Client: Near the end of the target chain, three lysines stand in a row, and the middle one is this site's most distinctive residue: several light-chain loops of the starting antibody converge on it. The target is a beta-glucosidase from flowering plants, an enzyme that cleaves sugars from beta-glucosides; the chain shown may be one domain of it.
Target sequence: MTIQLILILNIQEAISDGKGPVNPKGVQYYNNLIDELISNGIQPHVTLHHSDLPQALEDEYGGWVGREIVKDFTAYADVCFKIFGDRVLYWTTMNEPNIFSLGGYDIGILPPQRCSAPFGVNCSRGNSSVEPYIVAHHLLLSHASAARLYKKKYQNIKPLQVRL
Starting antibody, heavy then light variable domain: VH: EVQLVESGGGLVQPGGSLRLSCAASGFTSSIYDMHWVRQAPGKGLEWVAAIIVFVGVTYYADSVKGRFTISADTSKNTAYLQMNSLRAEDTAVYYCSREYPGGDEWVWGQGTLVTVSS VL: DIQMTQSPSSLSASVGDRVTITCRASQDINSALAWYQQKPGKAPKLLIYSADDLASGVPSRFSGSRSGTDFTLTISSLQPEDFATYYCQQTRSKRYTFGQGTKVEIK

Backbone model:
Amino acid sequence: MTIQLILILNIQEAISDGKGPVNPKGVQYYNNLIDELISNGIQPHVTLHHSDLPQALEDEYGGWVGREIVKDFTAYADVCFKIFGDRVLYWTTMNEPNIFSLGGYDIGILPPQRCSAPFGVNCSRGNSSVEPYIVAHHLLLSHASAARLYKKKYQNIKPLQVRL
Amino acid sequence: EVQLVESGGGLVQPGGSLRLSCAASGFTSSIYDMHWVRQAPGKGLEWVAAIIVFVGVTYYADSVKGRFTISADTSKNTAYLQMNSLRAEDTAVYYCSREYPGGDEWVWGQGTLVTVSS
Amino acid sequence: DIQMTQSPSSLSASVGDRVTITCRASQDINSALAWYQQKPGKAPKLLIYSADDLASGVPSRFSGSRSGTDFTLTISSLQPEDFATYYCQQTRSKRYTFGQGTKVEIK
Repeated sequence: MTIQLILILNIQEAISDGKGPVNPKGVQYYNNLIDELISNGIQPHVTLHHSDLPQALEDEYGGWVGREIVKDFTAYADVCFKIFGDRVLYWTTMNEPNIFSLGGYDIGILPPQRCSAPFGVNCSRGNSSVEPYIVAHHLLLSHASAARLYKKKYQNIKPLQVRL
Repeated sequence: EVQLVESGGGLVQPGGSLRLSCAASGFTSSIYDMHWVRQAPGKGLEWVAAIIVFVGVTYYADSVKGRFTISADTSKNTAYLQMNSLRAEDTAVYYCSREYPGGDEWVWGQGTLVTVSS
Repeated sequence: DIQMTQSPSSLSASVGDRVTITCRASQDINSALAWYQQKPGKAPKLLIYSADDLASGVPSRFSGSRSGTDFTLTISSLQPEDFATYYCQQTRSKRYTFGQGTKVEIK
């Protein structure tokens, strides 16, 4: 039996106030879940990104519009591979990157709700003629970077996937 | 400019305690690992402990587990190594190191000497 | 823990020589291996990560390779600044381990 599990570590929730130790509750929760699934003969499938991004990264460099996201996504992937890779054989970097690019940056109906006329309406900022292409490019670079990391350091059986 | 500065080393008697600090500056990423690596006089490198700061997960070498505790204070950009029940074989230069996940970037401090002797 | 067996423990070489240093891992570590250079009184410096990726600012005369659990650091033409001690480090497991080191000395 195979169950797909979307593992989302929200960077902002992990360090949101910035004053105390990073809260390991998220890691412990997913460790317990993965161990329970495996003990019952269920193969977890983990997806690293499902269209949400911490607000701090949006504020710092514009999130997916900023080139800095490639290295930060790769670092996030590395943490997930390091902690869960001994038990998780099936990994996907991101879900529906085409829909995310268009919905978030062209039409403006998905977070972070960026767009410009005439392609989208009621957005406070964004440029629909440019930003969807920049975001799509950064998503592809982030997948390629994480895939190379996975291949070199963590890969056992299955290649890293993207789901359209 | 990226820097790590260790402090807190010194002479301590066997069974004593010491707390090392590793202050970081010039870093922009919130996702990183902090490591302590030691080198006894005339010897090779020995990894001691790590913390995955983003999630607070810690790992220890068997030689120090139960005696040493690694921690991080993100508000101060500082990692710590609390060393208890010190032994003569713990005598070494202690380096802190900041690893960007993926391993393509490691930044090292200059080290702090810990001497455990009567 | 994963044991890293590094050889030789020391070698003597002249400027311009090709130098090779090897590490063997006690189990499969994929390509999760780093090489470091350390000079007396200084902290280690990363040369190679992921077995064969050159770290930023490292001269191209340094290269790494992998064959199974055997890893090699090569210096294609030794320079005066390359006389140092070299360490391998496995980065596959959560508890990293170093090789014993190789001292490269002037012949």
How does that antibody sit?

Consultant: Nothing here has been measured: the structures and the effects of every mutation are computed. Numbering runs sequentially along each chain. In the model, light Ser31, Ser50, Asp52 and Asp53 gather around target Lys152, the middle lysine. The heavy chain covers a greasier patch, with Val55 against target Val27 and Ile83, and Tyr100 beside target Lys71 and Ala75. This start is the first reference.

Client: The first step is heavy Phe54Ile, in CDR-H2. Phe54 rests against target Ile11 and Ala14. What happens?

Consultant: It matches the reference in silico, so Phe54 stays. Ile54 keeps both neighbors, adds target Ile15 and gains a backbone-to-backbone hydrogen bond with target Val22, while heavy Ile31 loses Tyr76. Probably one greasy side chain simply replaces another.

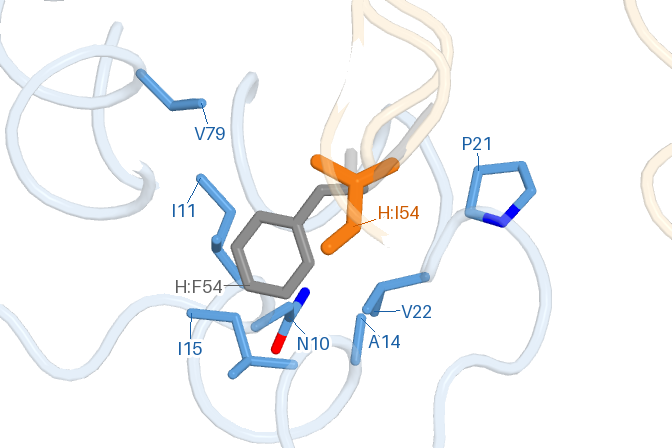
Heavy Phe54Ile, with the old side chain in gray, the new one in orange and target residues, including Ile11, Ala14 and Val22, in blue. The close-ups each come from a single predicted structure, whose polar contacts are dashed; a bond that most other predictions lack is treated as absent in the text.

Client: Next, heavy Tyr100Leu in CDR-H3. The tyrosine side chain hydrogen-bonds to target Asp72 and to the backbone of Lys71 and Asp72, and lies against Lys71 and Ala75.

Consultant: This one underperforms in silico and is dropped. The model finds no reliable placement for the variant, so its new contacts can't be read. A likely reason is that leucine cannot make the tyrosine's side-chain hydrogen bonds.

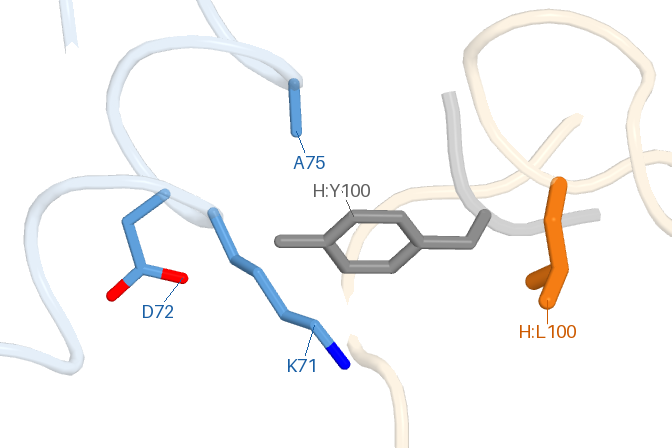
Heavy Tyr100Leu beside target Lys71, Asp72 and Ala75.

Client: Now four together: heavy Ser29Asp + Phe54Leu, light Ala32Glu + Lys94Glu. Ser29, in CDR-H1, grazes target Asp72; Phe54 is as before. Light Ala32, in CDR-L1, touches Lys153, and light Lys94, in CDR-L3, lies along Lys82 near Arg87.

Consultant: The set underperforms in silico, and the reference stands. With no dependable pose, the blame can't be divided. One plausible cost is Ser29Asp, which brings a negative charge toward the acidic Asp72.

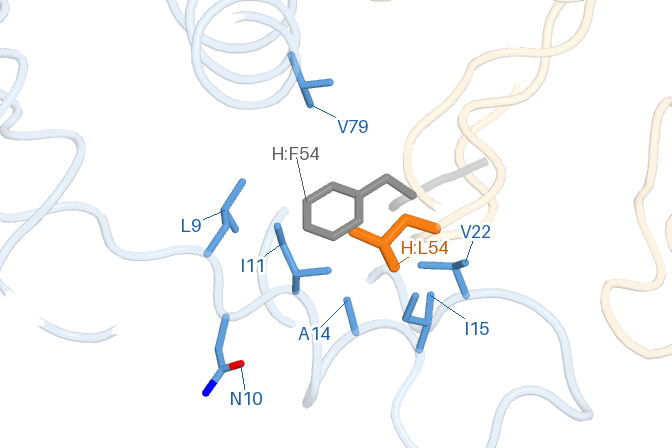
Heavy Phe54Leu, laid onto the earlier design's pose, near target Ile11, Ala14 and Ile15.

Client: Then heavy Val53Thr + Val57Ile, both in CDR-H2. Val53 skims target Val22; Val57 lies at the edge of Val27 and Ile83.

Consultant: In silico the pair underperforms, so neither mutation is kept. The variant's position is too uncertain to show new contacts, and the old ones, being so light, don't explain the loss.

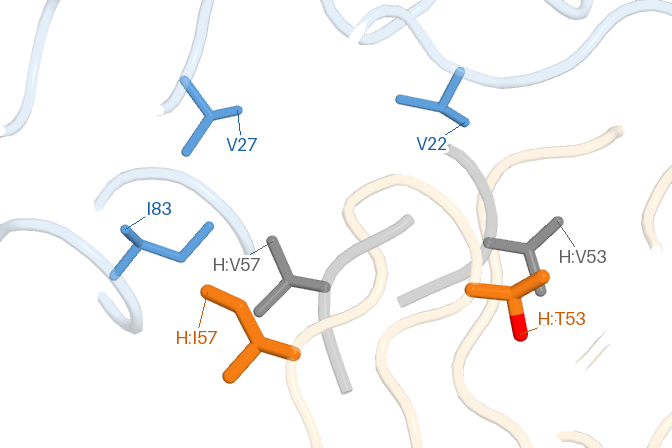
Heavy Val57Ile and Val53Thr near target Val22, Val27 and Ile83.

Client: Another four: heavy Thr28Met + Val53Phe + Gly102Lys, light Ser50Asp. Thr28 (CDR-H1) brushes target Glu60, and Val53 brushes Val22. Gly102 (CDR-H3) hydrogen-bonds through its backbone to Asp78. Light Ser50 (CDR-L2) does the same to Lys152, and also rests on it.

Consultant: Once more the reference outperforms the variant in silico. No trustworthy arrangement emerges, and no single mutation can be blamed. Ser50Asp does place an acid near a lysine, yet that attraction evidently doesn't rescue the set.

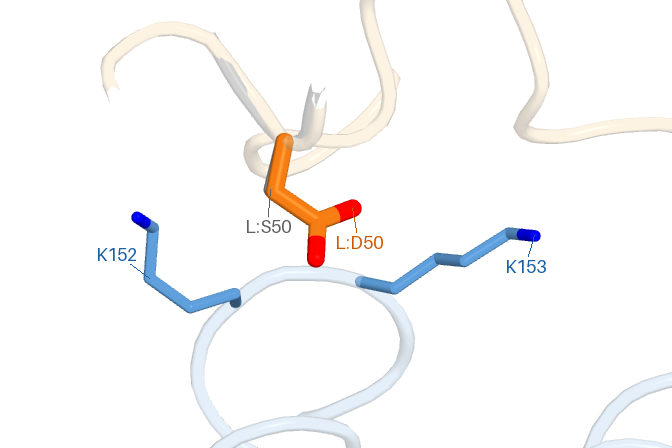
Light Ser50Asp, laid onto the earlier design's pose, near target Lys152 and Lys153.

Client: Heavy Thr28Leu + Tyr100Phe + Asp104Tyr come next, with light Asp52Ser. Thr28 and Tyr100 sit as described. Asp104, in CDR-H3, only skirts target Lys71, while light Asp52, in CDR-L2, forms a salt bridge with Lys152.

Consultant: The combination underperforms in silico and is set aside. The new contacts stay unresolved. Phenylalanine lacks the hydroxyl of Tyr100, and serine cannot replace the charge of Asp52; either loss could contribute.

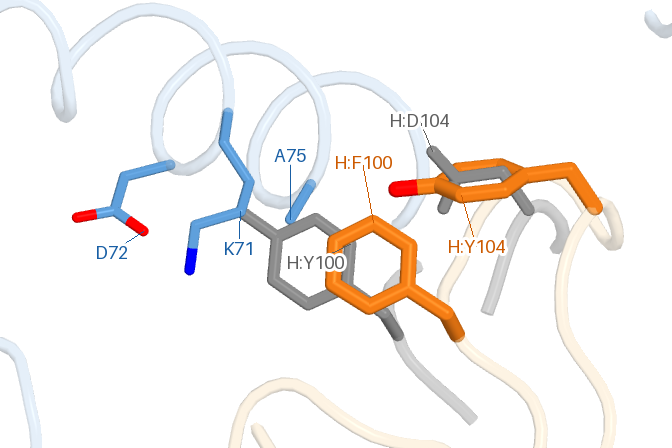
Heavy Tyr100Phe and Asp104Tyr near target Lys71, Asp72 and Ala75.

Client: A single mutation now: heavy Val55Thr, in CDR-H2, where the valine nestles against target Val27 and Ile83.

Consultant: Threonine underperforms valine in silico, so Val55 remains. The variant's pose is unclear, but the two side chains are close in size, which makes threonine's polar hydroxyl in greasy surroundings the likely problem.

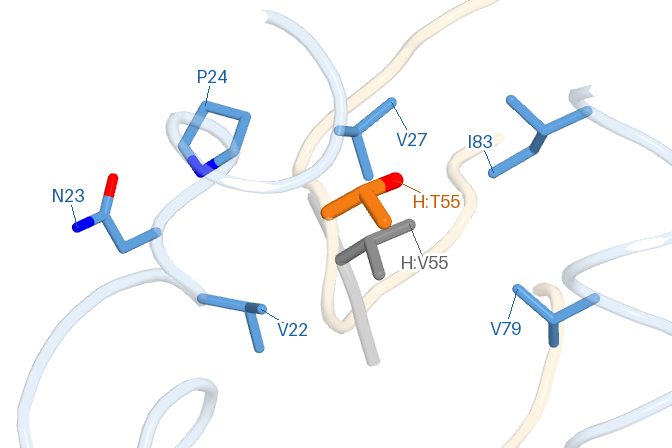
Heavy Val55Thr, laid onto the earlier design's pose, near target Val27, Val79 and Ile83.

Client: What about light Ser31Asp + Ala32Gln, both in CDR-L1? Ser31 shares a backbone-to-backbone hydrogen bond with target Lys152 and rests on it; Ala32 touches Lys153.

Consultant: Together they underperform in silico, and the reference is unchanged. The model offers no firm pose. Extra negative charge beside lysines might look helpful, but the prediction doesn't bear that out here, and the contacts don't say why.

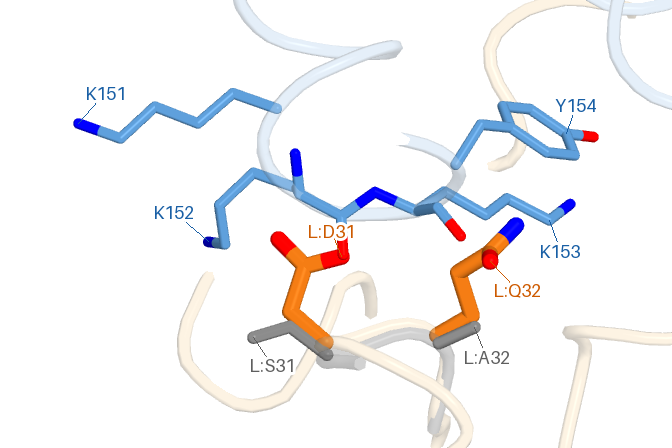
Light Ser31Asp and Ala32Gln, laid onto the earlier design's pose, near target Lys151, Lys152 and Lys153.

Client: Heavy Ile31Asp + light Thr91Gln. Ile31, in CDR-H1, lies against target Ala75 and Tyr76; Thr91, in CDR-L3, just reaches Lys153.

Consultant: That pair also underperforms in silico and goes no further. New contacts can't be assigned. Putting a charge where isoleucine met Ala75 and Tyr76 is a reasonable suspect, though the two mutations are not separated.

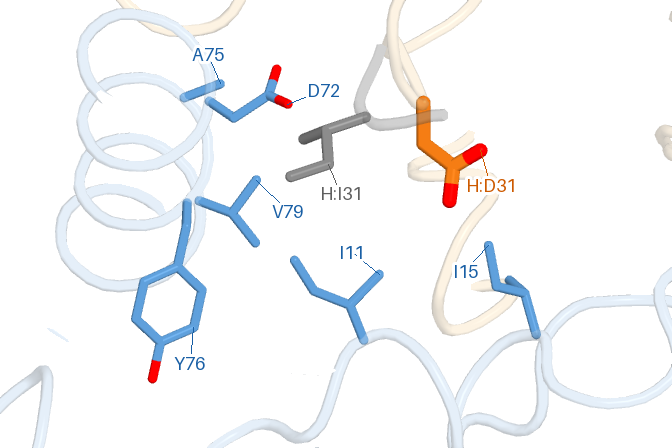
Heavy Ile31Asp, laid onto the earlier design's pose, near target Ala75 and Tyr76.

Client: Heavy Gly56Leu + Asp104Asn. Gly56, in CDR-H2, barely meets target Val22, and Asp104 is still at the fringe of Lys71.

Consultant: The pair outperforms the reference in silico, and both mutations are carried forward. Leu56 now lies against target Pro21, while Asn104 has no lasting target contact. The added greasy contact may help, but the pair doesn't show which mutation matters.

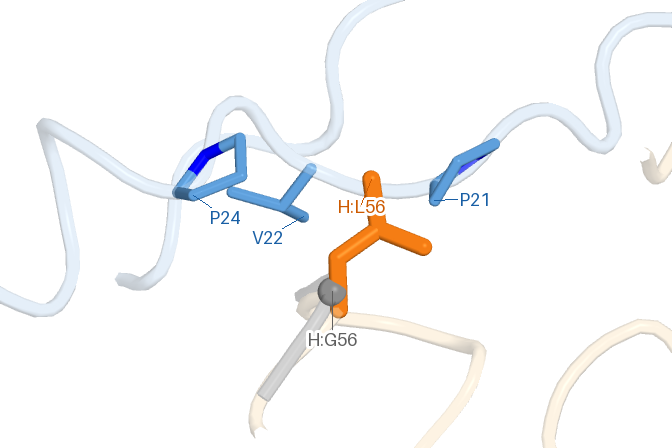
Heavy Gly56Leu near target Pro21, Val22 and Pro24.

Client: On that new reference, heavy Val55Ala. Val55 now touches target Val27, Val79 and Ile83.

Consultant: Alanine underperforms by a wide margin in silico, and valine stays. No stable pose can be read. Alanine is greasy but smaller, so it probably fills the space between those residues poorly.

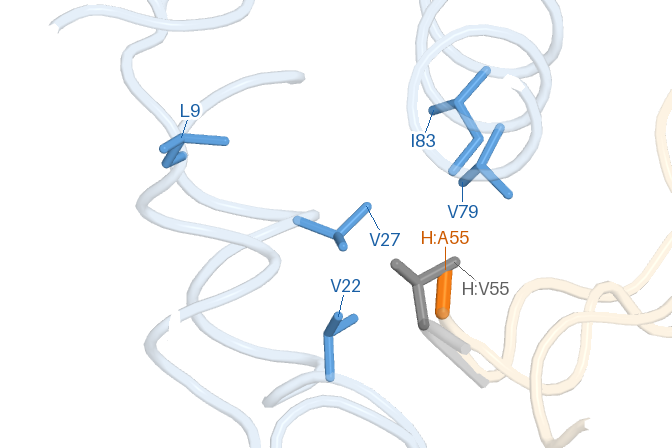
Heavy Val55Ala near target Val27, Val79 and Ile83.

Client: Light Thr91Asp, alone this time. The threonine still only skims target Lys153.

Consultant: It outperforms the reference in silico and becomes part of it. Asp91 forms a salt bridge with Lys153. As the only mutation in this step, it takes the credit, and opposite charges are the likely reason.

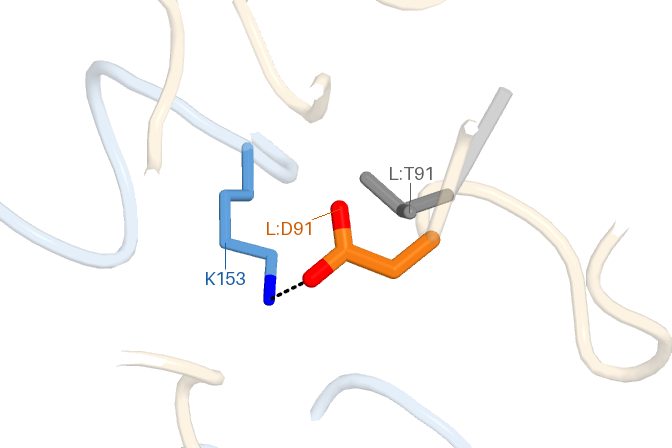
Light Thr91Asp facing target Lys153.

Client: Heavy Val53Thr returns, now by itself. Val53 currently grazes target Pro21.

Consultant: In silico it performs on a par with the reference, so Val53 is retained. Thr53 grazes Val22 instead, and heavy Phe54 loses its touch on Ile15. The position is so lightly engaged that the swap probably matters little.

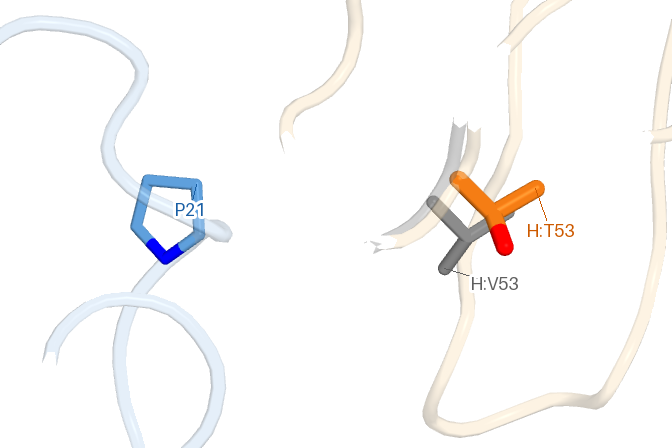
Heavy Val53Thr near target Pro21.

Client: Heavy Phe54Tyr + light Ser31Lys. Phe54 now leans on target Ile15, Tyr76 and Val79, and Ser31 keeps its backbone bond and contact with Lys152.

Consultant: The two underperform in silico and are not adopted. Tyr54 meets Ile11, Ile15 and Tyr76 but no longer Val79. Lys31 preserves the backbone bond, yet sets its positive charge close to that of Lys152. Repulsion there is a likely cost, though Tyr54 may share the blame.

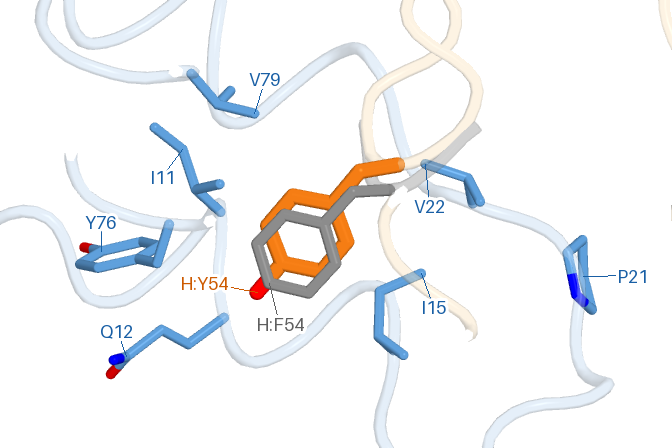
Heavy Phe54Tyr near target Ile11, Ile15, Tyr76 and Val79.

Client: Four at once: heavy Asp33Val + Val53Thr + Tyr100Arg, light Arg95Lys. Asp33, in CDR-H1, has a salt bridge with target Lys82. Val53 grazes Pro21. Tyr100 bonds through its side chain to the backbone of Lys71 and rests on Lys71 and Ala75. Light Arg95, in CDR-L3, has no steady target contact.

Consultant: The set outperforms the reference in silico, and all four are carried forward. Arg100 still lies along Lys71, while Val33, Thr53 and Lys95 make no steady contact. Elsewhere, light Asp91 gains a backbone hydrogen bond to Lys82, light Arg92 meets Tyr154 and light Lys94 rests on Lys82. The contacts don't explain the gain clearly: a salt bridge is lost and Arg100 sits by another positive charge.

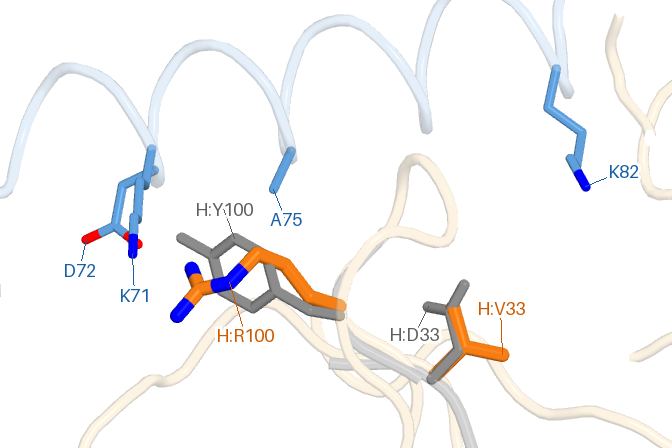
Heavy Tyr100Arg and Asp33Val near target Lys71, Asp72, Ala75 and Lys82.

Client: Heavy Pro101Asn, in CDR-H3. The proline fits against target Ala75, Asp78 and Val79.

Consultant: Asparagine underperforms in silico, so the proline is kept. Asn101 turns up against Lys71 instead. Heavy Leu56 touches Pro21, but light Lys94 loses Ile83. Swapping a greasy side chain for a polar one probably costs the contact with Ala75 and Val79.

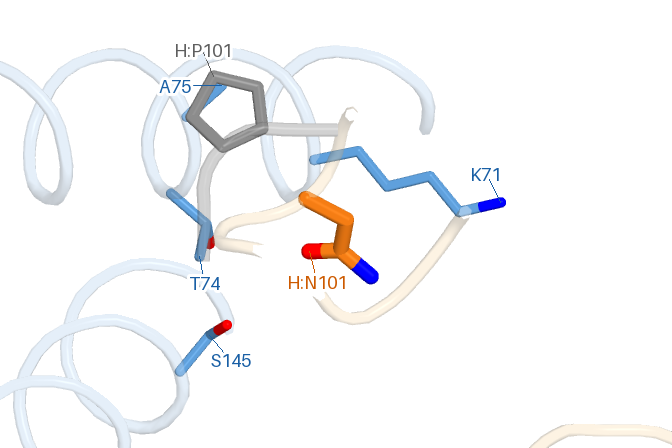
Heavy Pro101Asn, with the old binder laid onto the new pose, near target Lys71, Thr74 and Ala75.

Client: And heavy Pro101Leu + light Lys94Asn? Pro101 has the same neighbors. Lys94 rests on target Lys82 and Ile83 and forms a salt bridge with Asp86, despite nearby Arg87.

Consultant: They underperform in silico, leaving the reference as it was. Leu101 keeps Ala75 and Asp78 but not Val79, and Asn94 keeps only Lys82. Heavy Ile52 also loses Val79, and heavy Gly102 its backbone bond to Lys153. Uncharged asparagine cannot hold the salt bridge with Asp86, a likely part of the loss, but the two mutations are not separated.

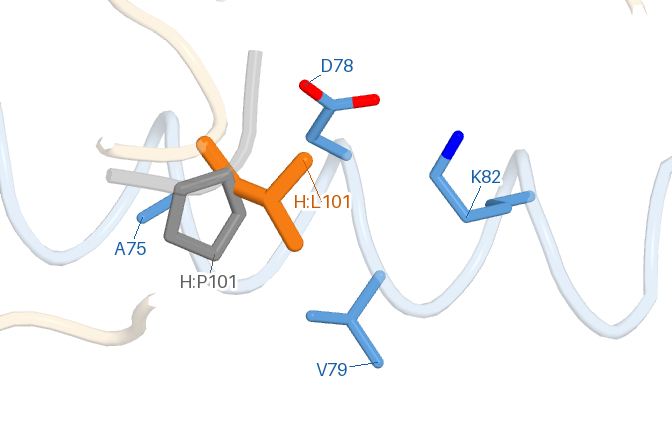
Heavy Pro101Leu near target Ala75, Asp78, Val79 and Lys82.

Client: So which design finishes as the best?

Consultant: The one carrying heavy Asp33Val + Val53Thr + Gly56Leu + Tyr100Arg + Asp104Asn and light Thr91Asp + Arg95Lys. It outperforms the start by a wide margin in silico, with a moderately confident predicted interface.
Final antibody, heavy then light variable domain: VH: EVQLVESGGGLVQPGGSLRLSCAASGFTSSIYVMHWVRQAPGKGLEWVAAIITFVLVTYYADSVKGRFTISADTSKNTAYLQMNSLRAEDTAVYYCSRERPGGNEWVWGQGTLVTVSS VL: DIQMTQSPSSLSASVGDRVTITCRASQDINSALAWYQQKPGKAPKLLIYSADDLASGVPSRFSGSRSGTDFTLTISSLQPEDFATYYCQQDRSKKYTFGQGTKVEIK

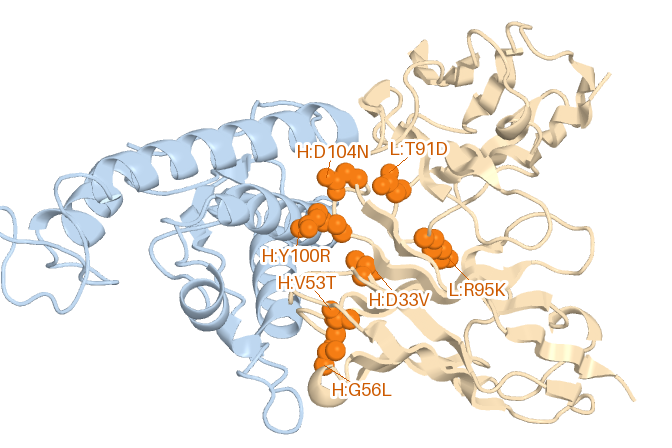
The whole final complex, with the target in pale blue, the binder in pale orange and the side chains that differ from the start as orange spheres.

Client: What does this target want from a binder?

Consultant: The predictions favor a greasy heavy chain and a light chain that answers the lysines. Heavy Val55 is the clearest case: it wants a greasy side chain of valine's size, since threonine and alanine both lose alone. Heavy Pro101 also looks worth keeping, as asparagine loses alone and leucine loses in a pair. At heavy 54, phenylalanine and isoleucine do equally well; leucine and tyrosine appear only in losing sets. Heavy 53 tolerates threonine.

Heavy 100 is less tidy. Leucine loses alone, yet arginine belongs to a winning set, so the position suits more than one polar side chain without a clear reason.

On the light chain, Asp91 facing Lys153 is the best-supported charge. Asp52 and Asp53 pair with Lys152, and Asp53 also with Arg148; keeping them is sensible, though Asp52 is tested only within a set and Asp53 not at all. Ser31 and Ser50 already engage Lys152 through their backbones, and every set that changes them loses. Lys94, which reaches Asp86, is likewise best left alone.

What to avoid, then, is polarity or lost bulk at heavy 55, and added positive charge beside Lys152. Nor should acids be scattered near the lysines on principle: one works at light 91, while sets with new acids at light 31, 32 or 50 all fall short.